The starting design was a 120-residue nanobody, modelled against a ubiquitin-like domain-containing protein from Stentor coeruleus.

Target sequence: MEIRIQPSEYFMSDPFTISVPYTETLENTFYTITLTLNNYQVKEMNLFYKGRKLGPMNAKLNTFGLSDGETVELRKASSSCCVLI

Starting nanobody: QVQLQESGGGLVQAGGSLRLSCAASGSTSSIDWMGWYRQAPGKEREFVAGITWSGITIYADSVKGRFTISRDNDTVYLQMNSLKPEDTAVYYCAAKEGPPGYGRGGKIYWGQGTQVTVSS

Folding the sequences together gives this model.
């Protein structure tokens, strides 16, 4: 299954495509993204499909209704650590 | 403690092909990801293709369908087909220890770079 990742501007990256087994977990998908982007942690990331946040982390990707070649958005996770004022 | 040796760069005409290789040596047992970045003059280094230890492949949109990454033990290959002048850059192999995420748990090792030049 190929999934196209569309990062938000926060991640300063062009889109990229990952090729994963249908049984791949959301957690391992996030780790693959962090290995690709280098400067970001899993806790800074959320994945959205058709406007819905994907979770929980132990869920398999095939439970979210993803089809081959579909785009998911990589968005910055909301965190109080990022709002200091 | 991990050394990366790149090879396979050079000059090729547009539409041609090249194959890059990157051999990792040293303390490689913790490497979870190997891949390629590139940097053209006056531009930032950008991701090209990667492969995880488990065999997950990742491609930037600009190279998908033209480039193929593969791995054999501690060596990764990048087969570059249908090359375009826009692919001209220094290509850097990278290897990353897992898990990343916290700055100190995952080191990134870089090759010295190999020049790829695609003439029109």
């Amino acid at each position: 299954m190929e999934i196209r990742i569309q990062p938000s501007e926060y991640f300063m990256s062009d889109p990229f495509t990952i090729s994963v087994p249908y049984t791949e977990t959301l957690e391992n998908t996030f780790y693959t993204i962090t290995l690709t982007l280098n400067n970001y942690q899993v806790k800074e990331m959320n994945l959205f499909y058709k406007g819905r946040k994907l979770g929980p982390m132990n869920a398999k990707l095939n439970t979210f209704g993803l089809s081959d070649g579909e785009t998911v958005e990589l968005r910055k996770a909301s965190s109080s650590c990022c709002v200091l004022i | 403690q991990v050394q990366l040796q790149e090879s396979g760069g050079g000059l090729v005409q547009a539409g041609g092909s090249l194959r890059l290789s990157c051999a990792a040596s040293g303390s490689t047992s913790s490497i979870d990801w190997m891949g390629w970045y590139r940097q053209a003059p006056g531009k930032e280094r950008e991701f090209v293709a990667g492969i995880t230890w488990s065999g997950i492949t990742i491609y930037a949109d600009s190279v998908k369908g033209r480039f193929t990454i593969s791995r054999d033990n501690d060596t990764v290959y990048l087969q570059m087909n249908s090359l375009k002048p826009e692919d001209t850059a220094v290509y850097y192999c990278a290897a990353k220890e897992g898990p990343p995420g916290y700055g100190r748990g995952g080191k990134i090792y870089w090759g010295q770079g190999t020049q790829v030049t695609v003439s029109s």

Residues are numbered sequentially along each chain, not by an antibody scheme. All structures and outcomes described here were computed, and none was measured.

The nanobody laid CDR2 along a target strand, with T57 and Y59 making backbone hydrogen bonds to target S19 and T17. Its I56, I58 and F47 covered that strand and the neighbouring helix, while W33 and K96 rested on helical target L35. In the framework, Y37 hydrogen-bonded to target T36 and N38, D61 and K64 formed salt bridges with target R4 and E2, and E46 lay near the like-charged target D14.

## Mutant 1: I58->L/G101->H

Binder I58 packed against target F16, I18 and T32, whereas G101 in CDR3 had no steady contact. Introducing I58->L/G101->H sharply lowered predicted affinity, leaving no reliable pose. Leucine branches differently from isoleucine and may have fitted poorly between strand and helix, but the histidine could also have been responsible.

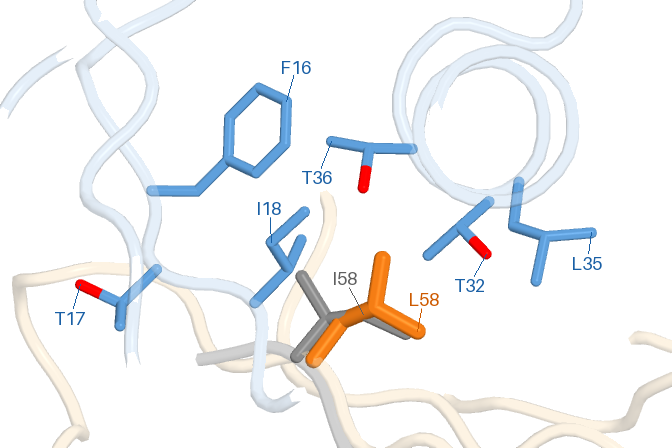
I58->L near target F16, I18 and T32, with the old side chain gray, the new one orange and target residues blue. Each close-up shows one of several predicted models, with close polar atoms joined by dashes; the text goes by what most predictions agree on, which may be fewer bonds.

## Mutant 2: W33->Q/G101->T

Binder W33 in CDR1 lay against target L35 and T36, and G101 was free of lasting contacts. The modelled effect of W33->Q/G101->T was a large loss of binding, with no dependable placement. Trading a broad aromatic ring for a polar amide probably uncovered the helix, although the two replacements were not separated.

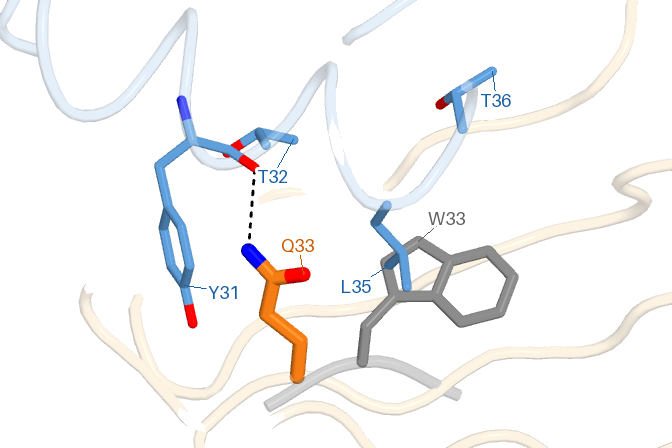
W33->Q beside target Y31, T32, L35 and T36.

## Mutant 3: T52->I/G101->L

Binder T52 only grazed target T32, and G101 had no regular partner. Judged against the incumbent, still the starting design, T52->I/G101->L diminished predicted binding. I52 packed on target T32 and L35, binder P99 reached target Y31, and L101 found no steady contact. The added packing did not explain the decline.

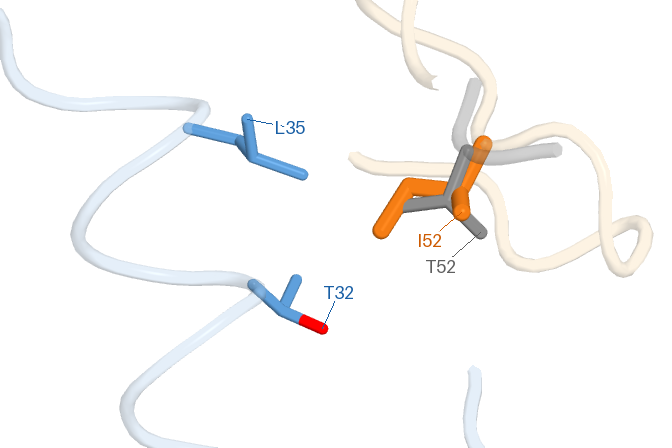
T52->I beside target T32 and L35.

## Mutant 4: Y102->P

Binder Y102 in CDR3 made no persistent contact. With Y102->P, computed affinity held steady. Proline also stayed clear of the target, suggesting that the interface did not depend on this position in this design.

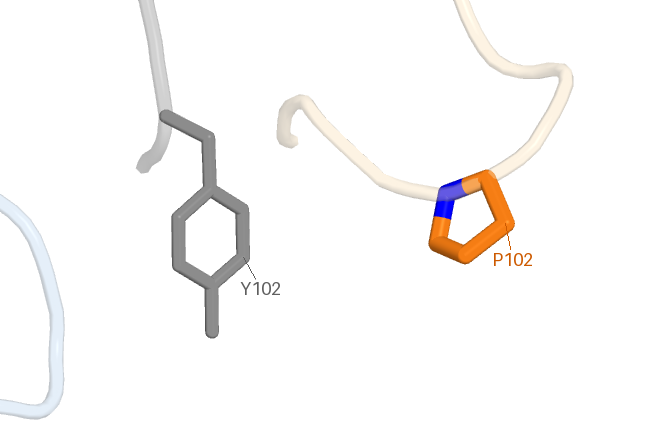
Y102->P, with the old binder laid onto the new pose and no target residue close enough to draw.

## Mutant 5: I56->F

Binder I56 packed against V20 on the target strand. After I56->F, the interface was predicted to be far less stable, and no credible pose emerged. This single replacement showed that hydrophobicity was not enough, probably because the site could not accommodate a rigid ring.

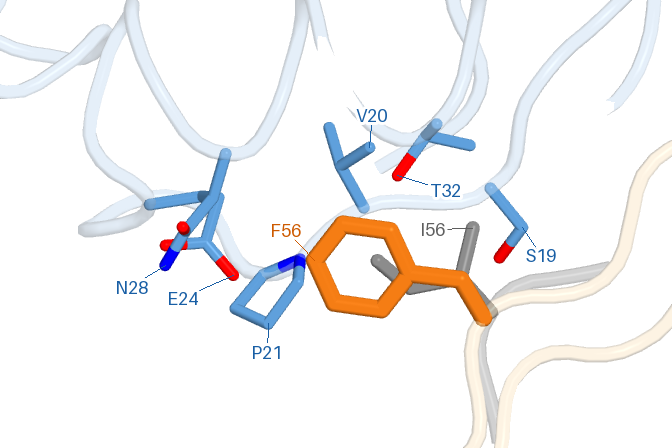
I56->F near target S19, V20, P21 and E24.

## Mutant 6: I56->T/I58->D/E97->R

Binder I56 and I58 covered target V20, F16, I18 and T32, while E97 brushed target L35. Introducing I56->T/I58->D/E97->R greatly reduced predicted affinity, and the nanobody could not be placed reliably. Polar groups, especially a carboxylate, would be costly to bury on this largely nonpolar surface, though the charge reversal at 97 may have contributed.

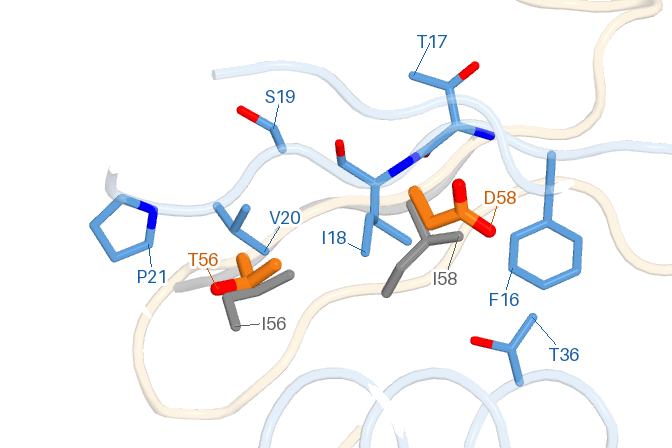
I56->T/I58->D near target F16, I18 and V20, with the mutant laid onto the earlier design's pose.

## Mutant 7: T57->L/G101->A/G105->K

Binder T57 paired through its backbone with target S19, and neither glycine had a steady contact. T57->L/G101->A/G105->K improved modelled binding, and this mutant became the incumbent. L57 kept the backbone bond, A101 remained unengaged, K105 lightly touched target N39 and Q41, and binder P99 packed on target Y31. Replacing two glycines may have steadied CDR3, but no single replacement could be credited.

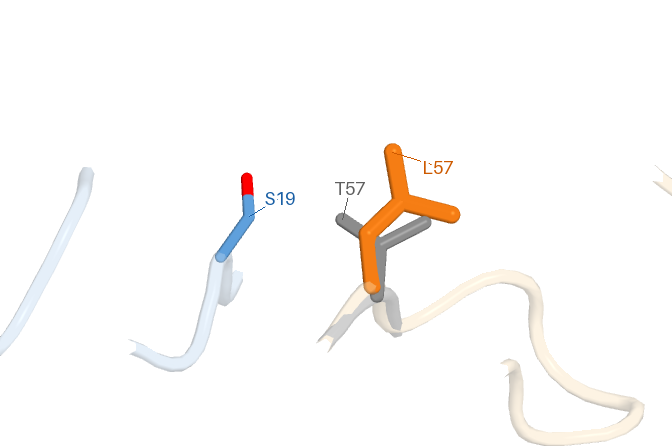
T57->L beside target S19.

## Mutant 8: A101->S

Binder A101 had no lasting partner on the target. Judged against the new incumbent, A101->S left predicted binding essentially unchanged. Serine was equally unengaged, so its hydroxyl presumably faced solvent.

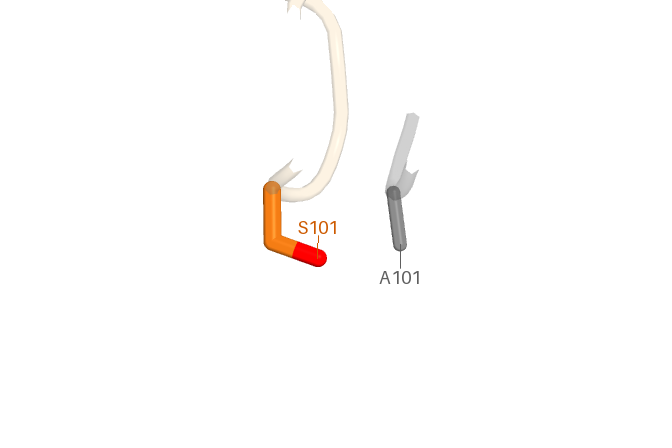
A101->S, with the old binder laid onto the new pose and no target residue within drawing range.

## Mutant 9: I56->V/I58->Y

Binder I56 rested on target V20, and I58 on target F16, I18 and T32. With I56->V/I58->Y, computed affinity fell steeply and no trustworthy pose remained. Valine may have left a gap, or tyrosine may have crowded the space between strand and helix.

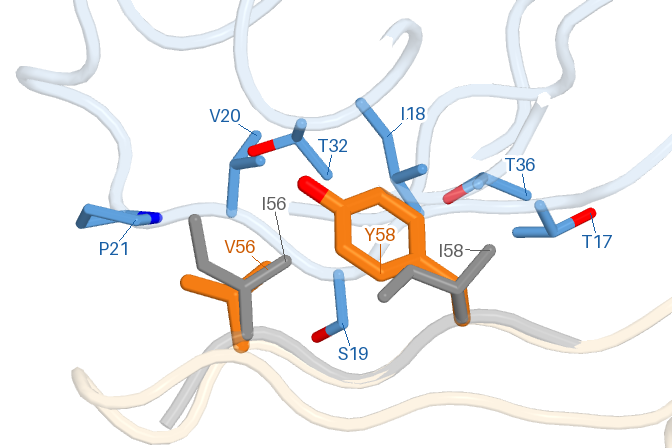
I56->V/I58->Y near target I18, V20 and T32, with the mutant laid onto the earlier design's pose.

## Mutant 10: G103->D

Binder G103 in CDR3 had no steady contact. After G103->D, the modelled interface was less stable. Yet D103 made a backbone hydrogen bond to target Q41 and packed on K43, while binder Y102 packed on target V42 and K43 and paired with the K43 backbone. These gains did not account for the result, although the loop may have paid a conformational price for them.

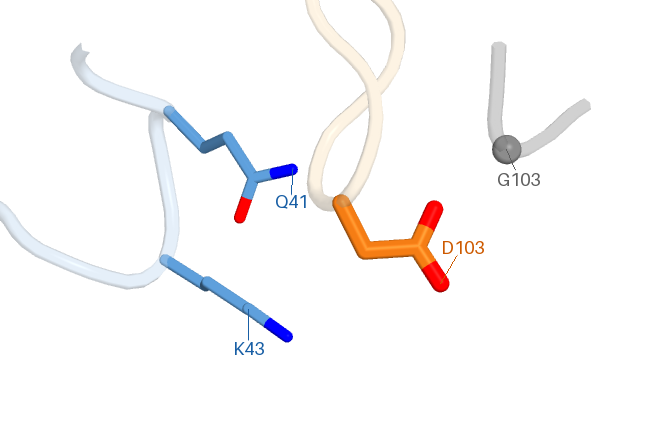
G103->D near target Q41 and K43, with the old binder laid onto the new pose.

## Mutant 11: I58->S/K96->Q

Binder I58 covered target F16, I18 and T32, while K96 packed on target L35 and hydrogen-bonded to its backbone and to N38. Introducing I58->S/K96->Q lowered predicted affinity drastically, with no convincing pose. Serine probably left a nonpolar hollow unfilled, though lost lysine contacts could also have mattered.

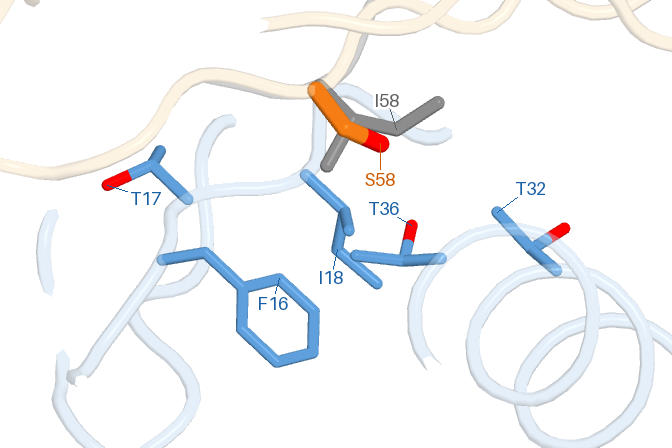
I58->S near target F16, I18 and T32.

## Mutant 12: Y59->N/P99->Y

Binder Y59 paired with the backbone of target T17, and P99 lay on target Y31. Predicted binding with Y59->N/P99->Y was comparable to the incumbent's. N59 preserved the pairing, as expected for a main-chain interaction. Y99 still packed on target Y31 and added a hydrogen bond to T34, without net benefit to the mutant.

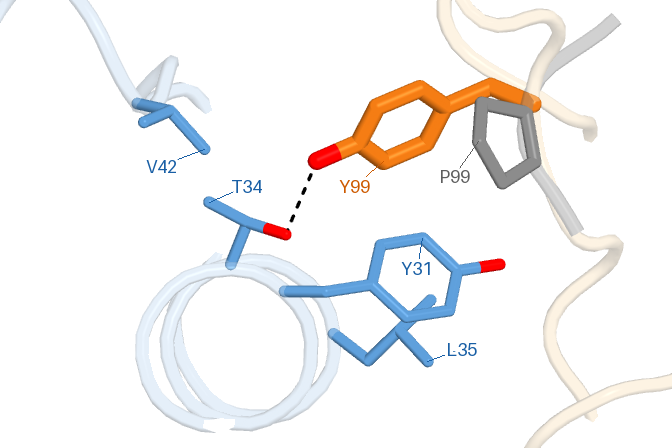
P99->Y near target Y31, T34, L35 and V42.

## Mutant 13: K96->N/G103->D

Binder K96 engaged target L35 and N38, whereas G103 had no regular partner. Judged against the incumbent, K96->N/G103->D improved predicted binding, and both replacements were carried forward. N96 kept the packing and hydrogen bond with target L35 but lost the bond to N38. D103 again met target Q41 and K43, binder Y102 packed and backbone-paired with target V42, and binder D32 reached target L35.

Because G103->D alone had been unfavorable on the same incumbent, K96->N made the difference in this context. The shorter, neutral side chain may have let CDR3 settle more comfortably, but it was never tested without D103.

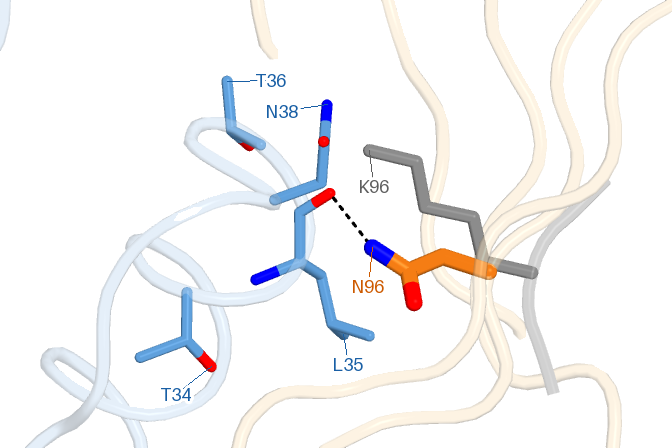
K96->N beside target T34, L35, T36 and N38.

## Mutant 14: Y59->F

Binder Y59 held target T17 through its main chain. With Y59->F, computed affinity stayed level. F59 retained that bond, and binder K105 gained one to the backbone of target N39. As with asparagine, the side chain at 59 appeared to matter little.

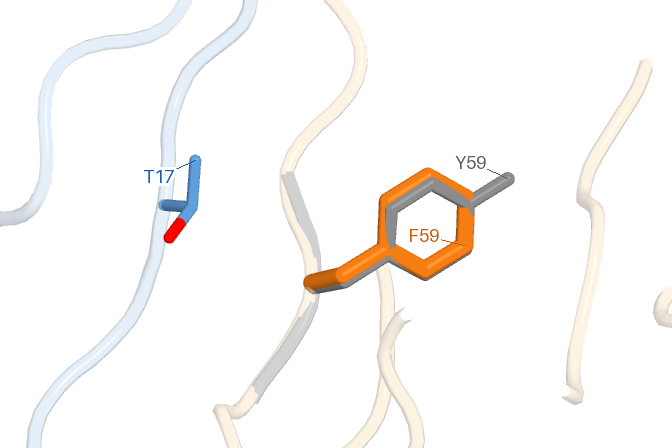
Y59->F beside target T17.

## Mutant 15: I56->F/L57->T

Binder I56 packed on target V20, and L57 paired with target S19. After I56->F/L57->T, the interface was predicted to be much less stable, without a reliable pose. Threonine had supported the pairing in the starting design, whereas F56 alone had disrupted the model, making the ring the likelier cause.

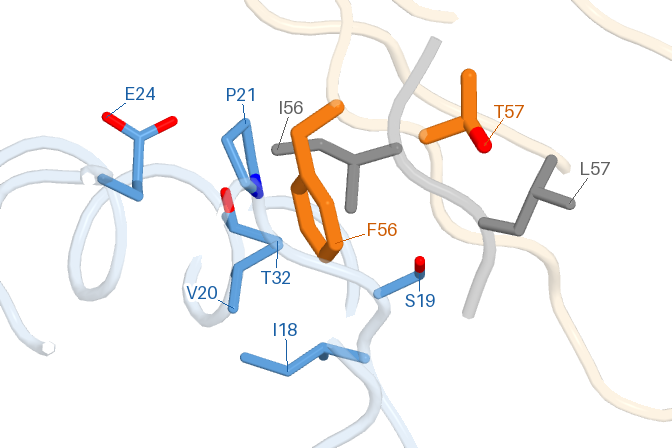
I56->F/L57->T near target I18, S19 and V20.

## Mutant 16: W33->M/L57->Q/Y102->W

Binder W33 covered target L35 and T36, L57 paired with target S19, and Y102 packed and backbone-paired with target V42 and K43. Introducing W33->M/L57->Q/Y102->W markedly lowered predicted affinity. Q57 kept its bond, but M33 touched only target L35, W102 lost the backbone bond to target V42, and binder F47 left target F16. Poorer helix coverage and looser loop pairing were both plausible causes.

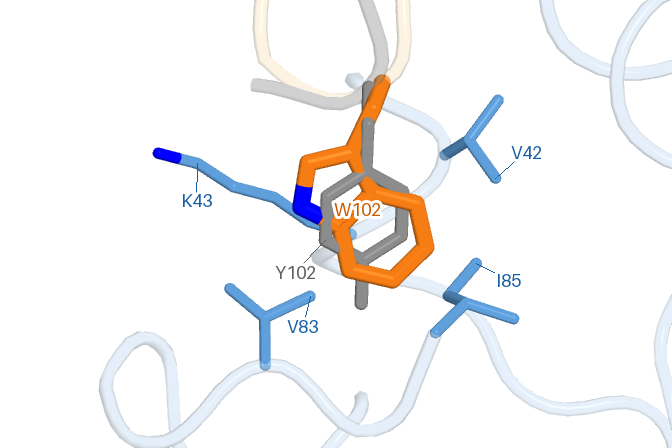
Y102->W near target V42, K43, V83 and I85.

## Mutant 17: D32->E

Binder D32 in CDR1 hydrogen-bonded to target Y31 and packed against Y31 and L35. D32->E improved modelled binding and gave the next incumbent. E32 kept the hydrogen bond but shed the packing, so the contacts offered no clear explanation. The longer side chain may have reached the tyrosine while holding its charge away from the leucine.

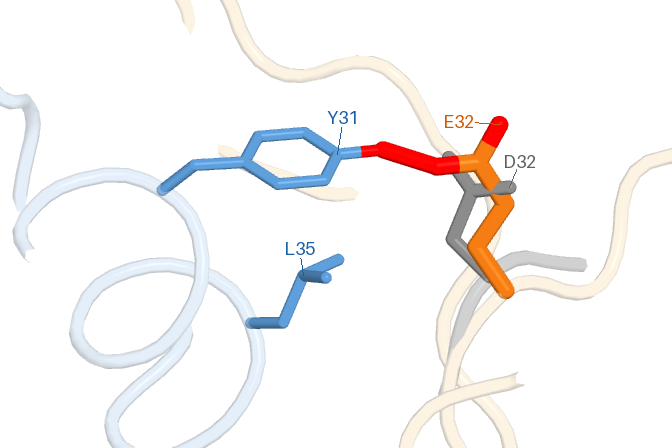
D32->E beside target Y31 and L35.

## Mutant 18: W33->L

Binder W33 packed on target L35 and T36 and now also hydrogen-bonded to T36. Judged against the incumbent, W33->L diminished predicted binding. L33 retained only target L35, and binder F47 again lost target F16, despite new packing of binder E32 on target L35 and binder D61 on target R4. Tryptophan's breadth and ring NH probably served the helix in a way leucine could not.

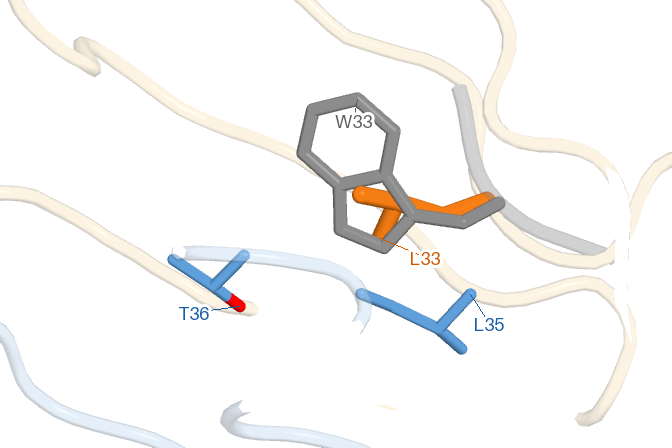
W33->L beside target L35 and T36.

## Mutant 19: A101->S

Binder A101 by now skimmed target V42. With A101->S, computed affinity was about the same. Serine only brushed target Y31 and V42, consistent with a peripheral position that accepted either small residue.

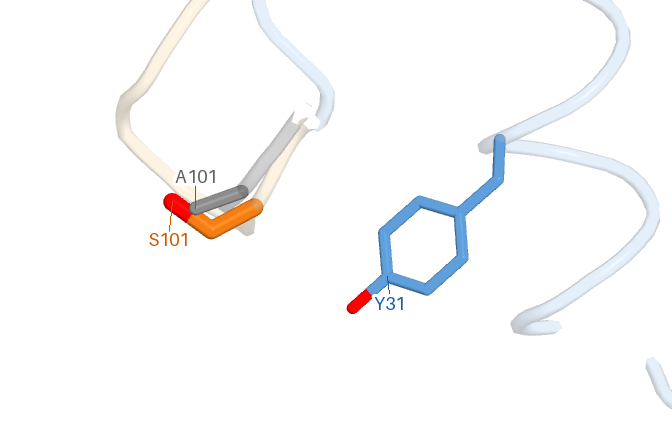
A101->S near target Y31.

## What the target favored

The best design was mutant 17, carrying D32->E/T57->L/K96->N/G101->A/G103->D/G105->K. It was predicted to bind far better than the start, with a confidently modelled interface.

Final sequence: QVQLQESGGGLVQAGGSLRLSCAASGSTSSIEWMGWYRQAPGKEREFVAGITWSGILIYADSVKGRFTISRDNDTVYLQMNSLKPEDTAVYYCAANEGPPAYDRKGKIYWGQGTQVTVSS

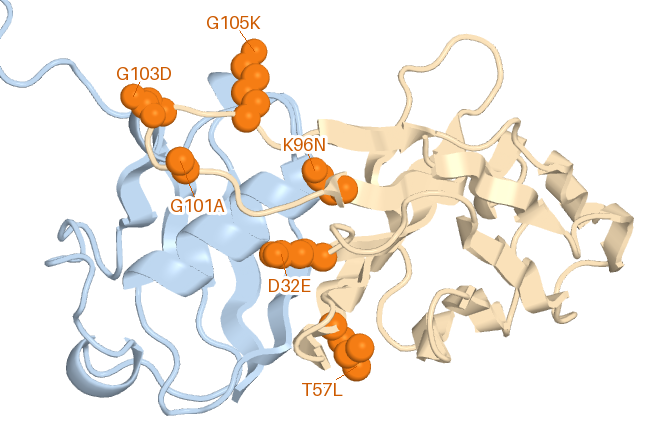
The final complex, with the target pale blue, the binder pale orange and side chains that differ from the start as orange spheres.

The predictions favored keeping isoleucine at binder 56 and 58, against target V20 and the F16/I18/T32 patch, and tryptophan at 33, over target L35 and T36. Every mutant altering one of these fared worse, although 58 was never changed alone. Binder 57 and 59 contributed backbone pairing, and 59 accepted quite different side chains. The framework contacts of Y37, F47, D61 and K64 persisted in the final design but were not tested.

Around this core, the models favored glutamate at binder 32 for target Y31, and asparagine at 96 together with aspartate at 103. In that arrangement CDR3 spread across the target, with P100 on Y31, T34 and L35, Y102 on V42 and K43, K105 on N39 and Q41, and I108 on N38. Alanine or serine sufficed at binder 101.

The predictions argued against a ring at binder 56, smaller side chains at 33, and D103 while K96 remained. They also cautioned against counting on extra contacts, since several mutants gained them without improving.